Target, an MPN domain-containing protein from Alphaproteobacteria: MTKGEMGPAANPPHYLGHRERLRDRFRKGGADALGEYELLELILFRAMPRRDVKPLAKALIARFGSFAEVVSARPERLREIEGLGDAAIVELKIIEATAKCLAKSGIEKRPSLSSFGAVVDYCRTAMAFLDHEEFRVLFLDKKNHLIADEVQGVGTVDHAPVYPHEIMRRALELSARAIILVHDHA

Starting design, a 69-residue minibinder: EIKFEWPDKVEEIGFTVYKYKFNLNDESGWDELEELINEFLKNNKGLGIIYIKEEENYLEVYLFTKKER

Predicted complex (target, then binder):
């Protein structure tokens, strides 16, 4: 057995090596194991077999700012990126649709807010996720399950006055038995 | 004296709680509730939480404000 013959022949095919290593890192460590452009690479692999998609993934991040902005960009904006075909754009919009379904599913599970700690945790998670500094109204049933989570106001610097009659009217429409008003003022 | 229906102790989470009761059959009660809520939202720093529970003829209102450090 000669070392020289084994060395060159031991190089894995580069198309298998890179893609499989990236998949393995995601499999083992999830999204935290990858940079944002690497997540885009994984998505683009399905639409662009046998191509190096790294330059395209980096261009997308550079153009739109972040992974979230890439997948939520309007299709006409995405078409401006050279090399990004309709199949790839569809894959990106599928990712956006999946994220919306997951967010909707969390609401439809009707989280139980049966302790003050649960309320605080829910509020911090919801406010961080939605990128709002606005006033929120949570409507609860008699078992303290969340019926609806409604953001009030329109992103103004100062919140509009709260009118309890309108909030209670909405509560009646939803058959809510309890209401939580949440504000985080800097 | 303030009572909660929730099992968690509010003070252990770093909040102070204030309880109020408003009569739904009185228009001045609605004005007082509006003033309380808006004054709290205007003056409270950080995370503020207002819990409103409807009873037969009145509202129970609990204001939760973060304790001072």

In the starting model, the binder's second strand paired with the target strand running through I179, L181 and H183. On one side, the binder's helix lay against target V162, P164 and M168. On the other, its sheet and first loop surrounded target F116. All structures and binding effects described here came from computation rather than measurement.

## Variant 1: Y51D + F64W

Binder Y51, on the pairing strand, rested against target A178 and I180, while F64, on the third strand, touched target F116. Replacing both was predicted to diminish binding sharply.

No reliable complex emerged. Aspartate probably put a charge against a nonpolar surface, and tryptophan may have crowded F116, but their effects could not be separated.

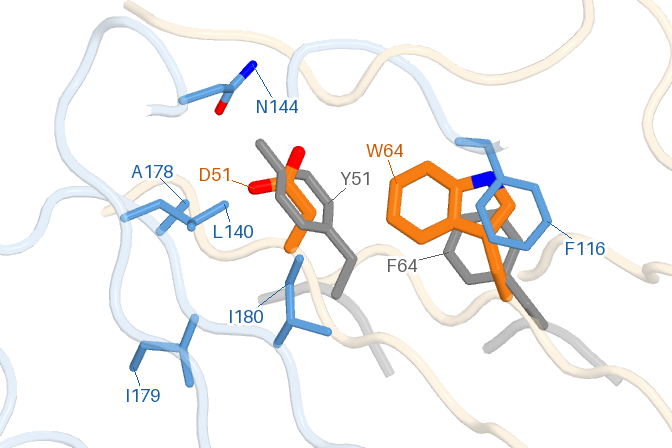
Y51D + F64W is laid onto the earlier pose near target F116, A178 and I180, with old side chains gray, new ones orange and target residues blue. Dashes in these pictures mark polar contacts in a single prediction; the text goes by what most predictions agree on, which may be fewer bonds.

## Variant 2: N38L + L47W

Binder N38, in the helix, touched target P161 and V162 and hydrogen-bonded to the V162 backbone. L47, on the pairing strand, bonded through its backbone to target D184. The variant underperformed badly in silico.

Its placement was uncertain. Leucine cannot supply asparagine's side-chain hydrogen bond, and tryptophan may have been too bulky beside the paired strands.

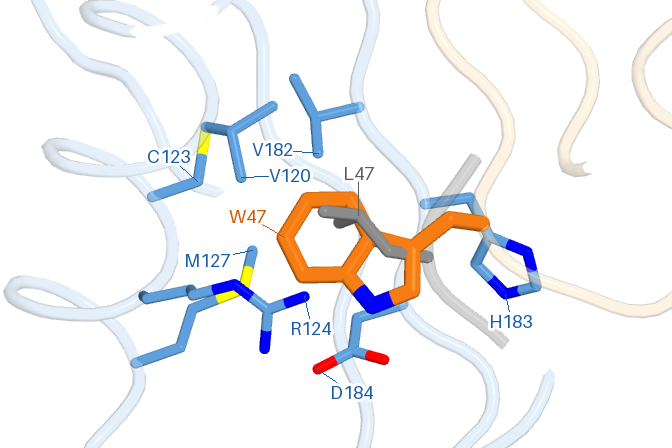
L47W is shown with target V120, R124, V182 and D184.

## Variant 3: P7L + F15M + E34G

Binder loop residue P7 met target S115, first-strand F15 covered target F116 and V120, and helix residue E34 lay against target Y163 and P164. Together, the edits were predicted to be very harmful.

L7 made no lasting contact, M15 kept only F116, and G34 merely grazed P164. New hydrogen bonds appeared elsewhere, but apparently could not offset the thinner packing. Glycine may also have loosened the helix.

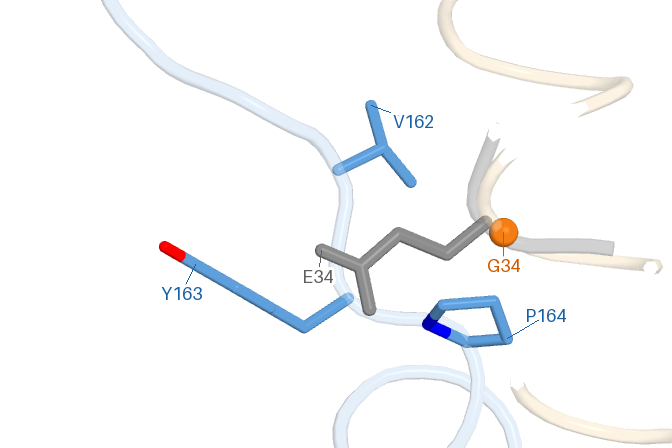
E34G is shown beside target V162, Y163 and P164.

## Variant 4: L33K + E54L + F64M

Binder L33, in the helix, touched target P164. In the sheet, E54 met target M168 and F64 met target F116. This combination was predicted to diminish binding greatly.

The model gave no dependable contacts to inspect. A lysine charge within nonpolar packing is one plausible cause, and loss of the aromatic ring beside F116 is another.

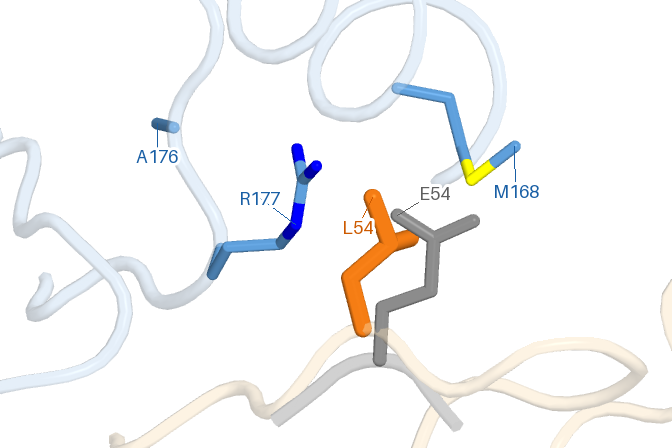
E54L is shown near target M168, A176 and R177.

## Variant 5: N38L + L41M

Binder N38 bonded to the target V162 backbone, and L41, a helical turn away, nestled against target F135, V162 and H183. In silico, the pair underperformed the working design.

L38 only brushed V162, whereas M41 kept F135 and V162 and made a backbone hydrogen bond to H183. The lost asparagine bond seems the likelier cause, although N38L was never tested alone.

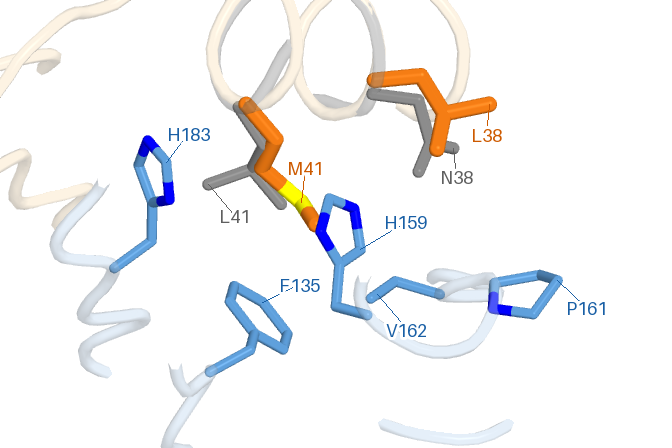
N38L + L41M is shown with target F135, P161, V162 and H183.

## Variant 6: W30N + L33V

In the binder's helix, W30 spanned target P164, H165 and M168, and L33 also leaned on P164. The two edits were predicted to be severely harmful.

The binder could not be placed with confidence. Both replacements are smaller, and asparagine is polar, so they probably left this largely nonpolar patch poorly covered.

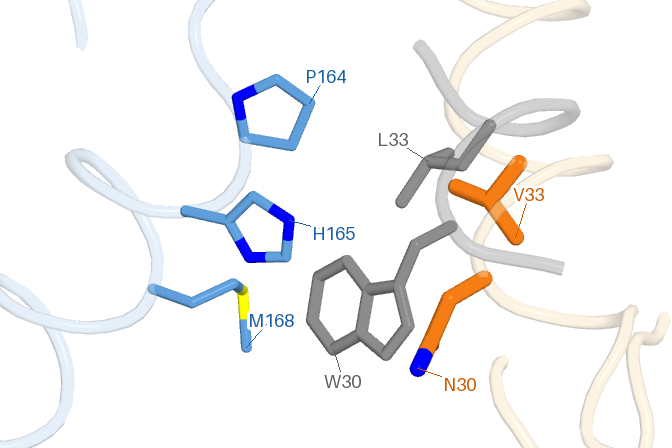
W30N + L33V is shown facing target P164, H165 and M168.

## Variant 7: K45Q + I52S

Binder loop residue K45 had only a glancing contact with target H185, while I52 paired backbone to backbone with target I179. This variant underperformed in silico by a wide margin.

No trustworthy arrangement was found. Serine retains the backbone groups needed for pairing, but it favors strands less than isoleucine and offers little nonpolar bulk, which may have mattered.

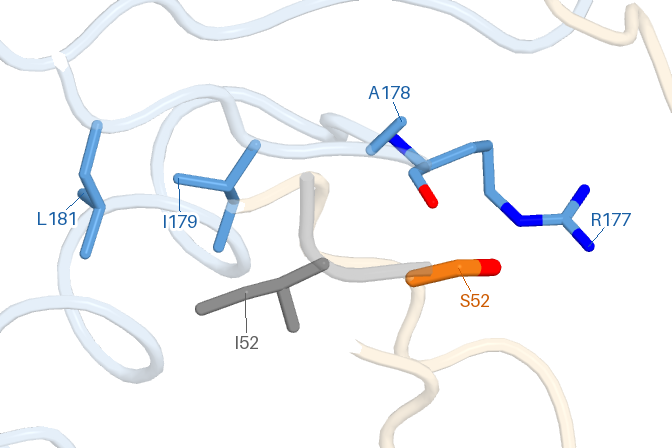
I52S is laid onto the earlier pose beside target A178, I179 and L181.

## Variant 8: L33P + I52E

These edits changed binder L33, which contacted target P164, and I52, the backbone partner of target I179. They were predicted to diminish binding steeply.

The complex was again unresolved. Proline lacks the backbone NH that a helix relies on, and glutamate may have brought a charge into nonpolar surroundings. Either could account for the result.

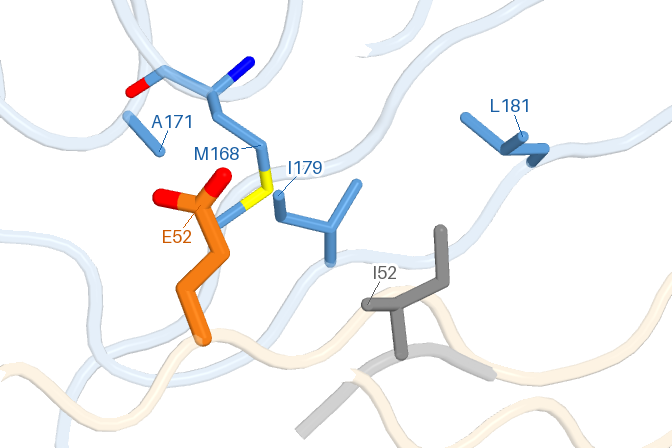
I52E is laid onto the earlier pose among target M168, A171, I179 and L181.

## Variant 9: N38V + L47I + I52F

Binder N38, L47 and I52 hydrogen-bonded to target V162, D184 and I179, respectively. Changing all three was predicted to be highly harmful.

F52 preserved the strand pairing and pressed against target M168, I179 and L181. However, V38 lost regular contact, and I47 only skimmed target V182, H183 and D184. The missing hydrogen bonds may have outweighed any benefit from the ring.

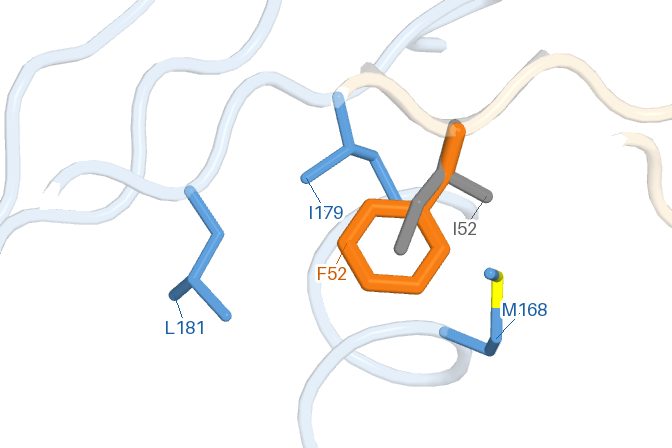
I52F is shown with target M168, I179 and L181.

## Variant 10: K3R + L41F + I50V

Binder K3, in a loop, had no consistent target contact. L41 touched target F135, V162 and H183, and I50 both paired with and leaned on target L181. The combination was predicted to boost binding and became the working design.

R3 remained uninvolved, and V50 kept the L181 contacts. F41 now met F135, L181 and H183, while binder L59 reached target M168. The aromatic ring plausibly filled this hollow better, with the smaller valine making room, though no edit was isolated.

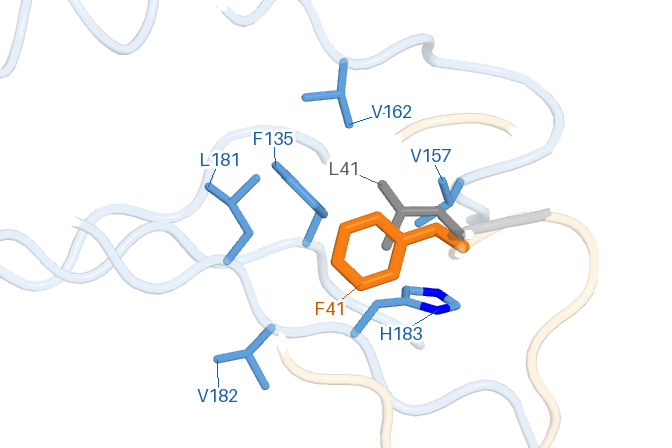
L41F is shown among target F135, V162, L181 and H183.

## Variant 11: F15M + I52T

Binder F15 lay across target F116 and V120, and I52 paired with target I179. Against the new working design, the variant underperformed heavily in silico.

M15 lost V120, and binder I49 lost target V119. T52 kept the pairing and added a hydrogen bond to the I179 backbone, while binder K66 no longer sat near the like charge of target R124. These polar gains seemingly mattered less than the lost nonpolar bulk.

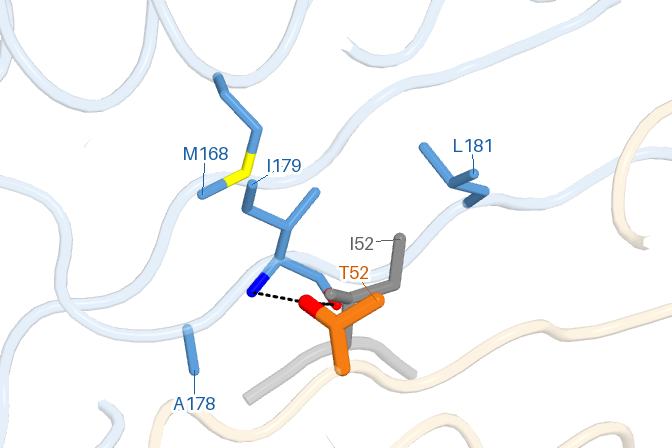
I52T is shown beside target M168, A178, I179 and L181.

## Variant 12: I13A + F15E + N44E

Binder loop residue I13 touched target F116, F15 covered target F116 and V120, and loop residue N44 grazed target H185. The set was predicted to be harmful.

A13 fell out of contact, E15 retained only F116, and binder V10 lost F116. Binder L47 gained target V120 but gave up its bond to D184. Erosion of the nonpolar cluster around F116 is a likely explanation.

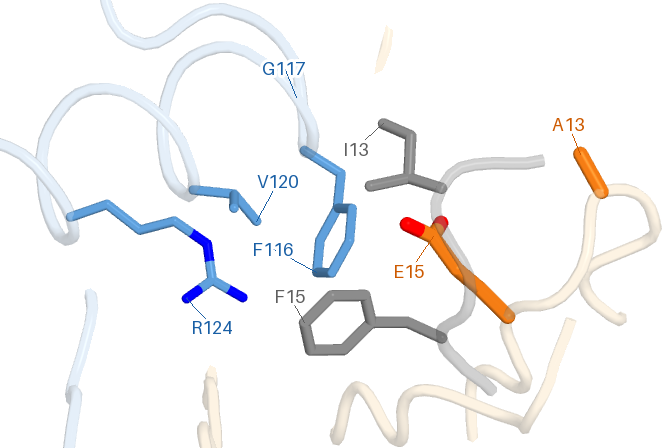
I13A + F15E is shown near target F116, G117, V120 and R124.

## Variant 13: F4Y + G48E

Binder F4, in the first loop, lightly touched target S114 and N144, and G48 paired with the target H183 backbone. These edits were predicted to diminish binding.

Y4 had no persistent contact. E48 maintained the pairing, but neighboring L47 lost its bond to target D184. Adding a side chain at the glycine may have disturbed this end of the strand.

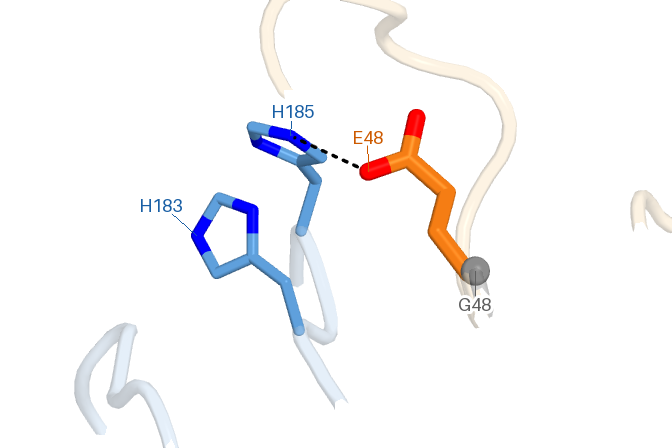
G48E is shown with target H183 and H185.

## Variant 14: I37A + L47H + L59R

Binder helix residue I37 sat against target V162 and L181, L47 touched and bonded to target D184, and third-strand L59 met target M168. In silico, the variant greatly underperformed.

It yielded no convincing complex. Alanine may have left a cavity, while histidine and arginine put polar groups where leucines had provided packing.

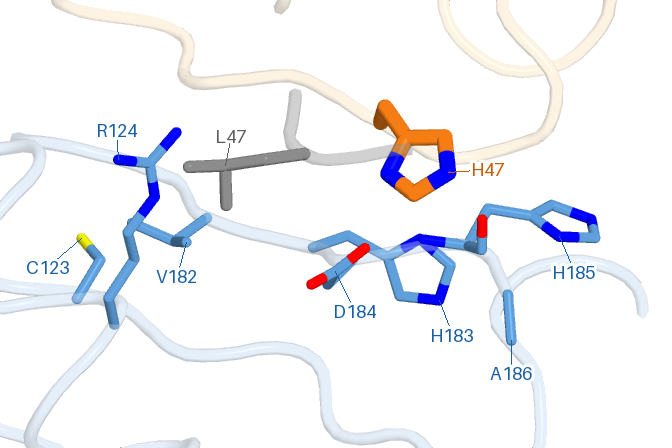
L47H is laid onto the earlier pose near target R124, V182, D184 and H185.

## Variant 15: I2E + Y62N

Neither binder I2, near the N-terminus, nor Y62, on the third strand, was in regular contact with the target. The pair was predicted to be helpful and was carried into the working design.

Both new residues also stayed out of contact. Elsewhere, binder I52 gained packing against target L181, and binder D8 recovered a hydrogen bond to the target G117 backbone. A subtle adjustment of the fold is possible, but the edited residues' contacts do not explain the result.

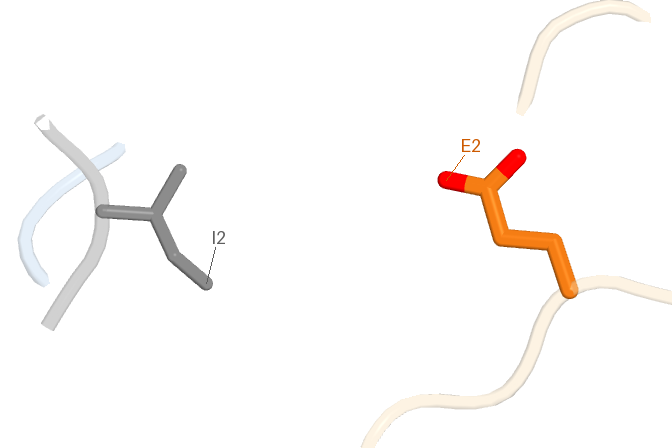
I2E is shown with the old binder laid onto the new pose and no target residue near enough to draw.

## The resulting design

The best design overall carried I2E + K3R + L41F + I50V + Y62N. It far outperformed the starting design in silico, and its interface was modelled with confidence.

Final sequence: EERFEWPDKVEEIGFTVYKYKFNLNDESGWDELEELINEFFKNNKGLGIVYIKEEENYLEVNLFTKKER

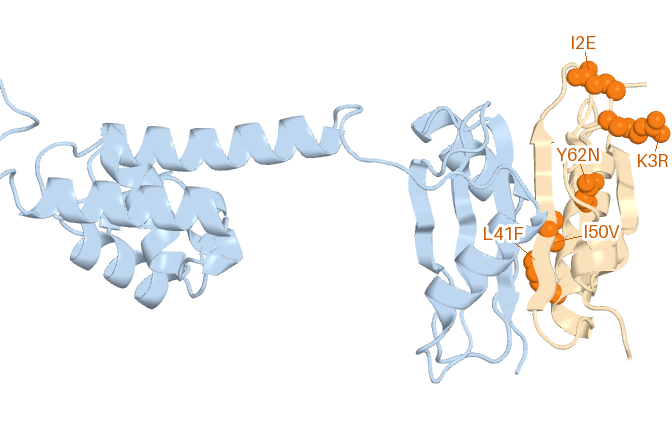
The whole final complex is shown with the target pale blue, the binder pale orange and the changed side chains as orange spheres.

## What this target wants

The predictions favor a binder strand that pairs G48, V50 and I52 with target H183, L181 and I179, with L47 bonding to target D184. They lean toward glycine at binder position 48, leucine at 47 and branched nonpolar side chains at 50 and 52.

They also favor nonpolar cover on both flanks. In the binder's helix, that means a large aromatic at 30, aliphatic residues at 33 and 37, and phenylalanine at 41 alongside valine at 50, with N38 supplying a hydrogen bond to target V162. Opposite, binder W6, V10, I13, F15, I49 and F64 enclose target F116, while Y51 covers target A178 and I180.

Because edits always came in groups, these preferences remain inferences. The predictions argue against stripping or charging the nonpolar patches, replacing N38 with an aliphatic residue, making position 52 polar, or placing proline or glycine in the helix.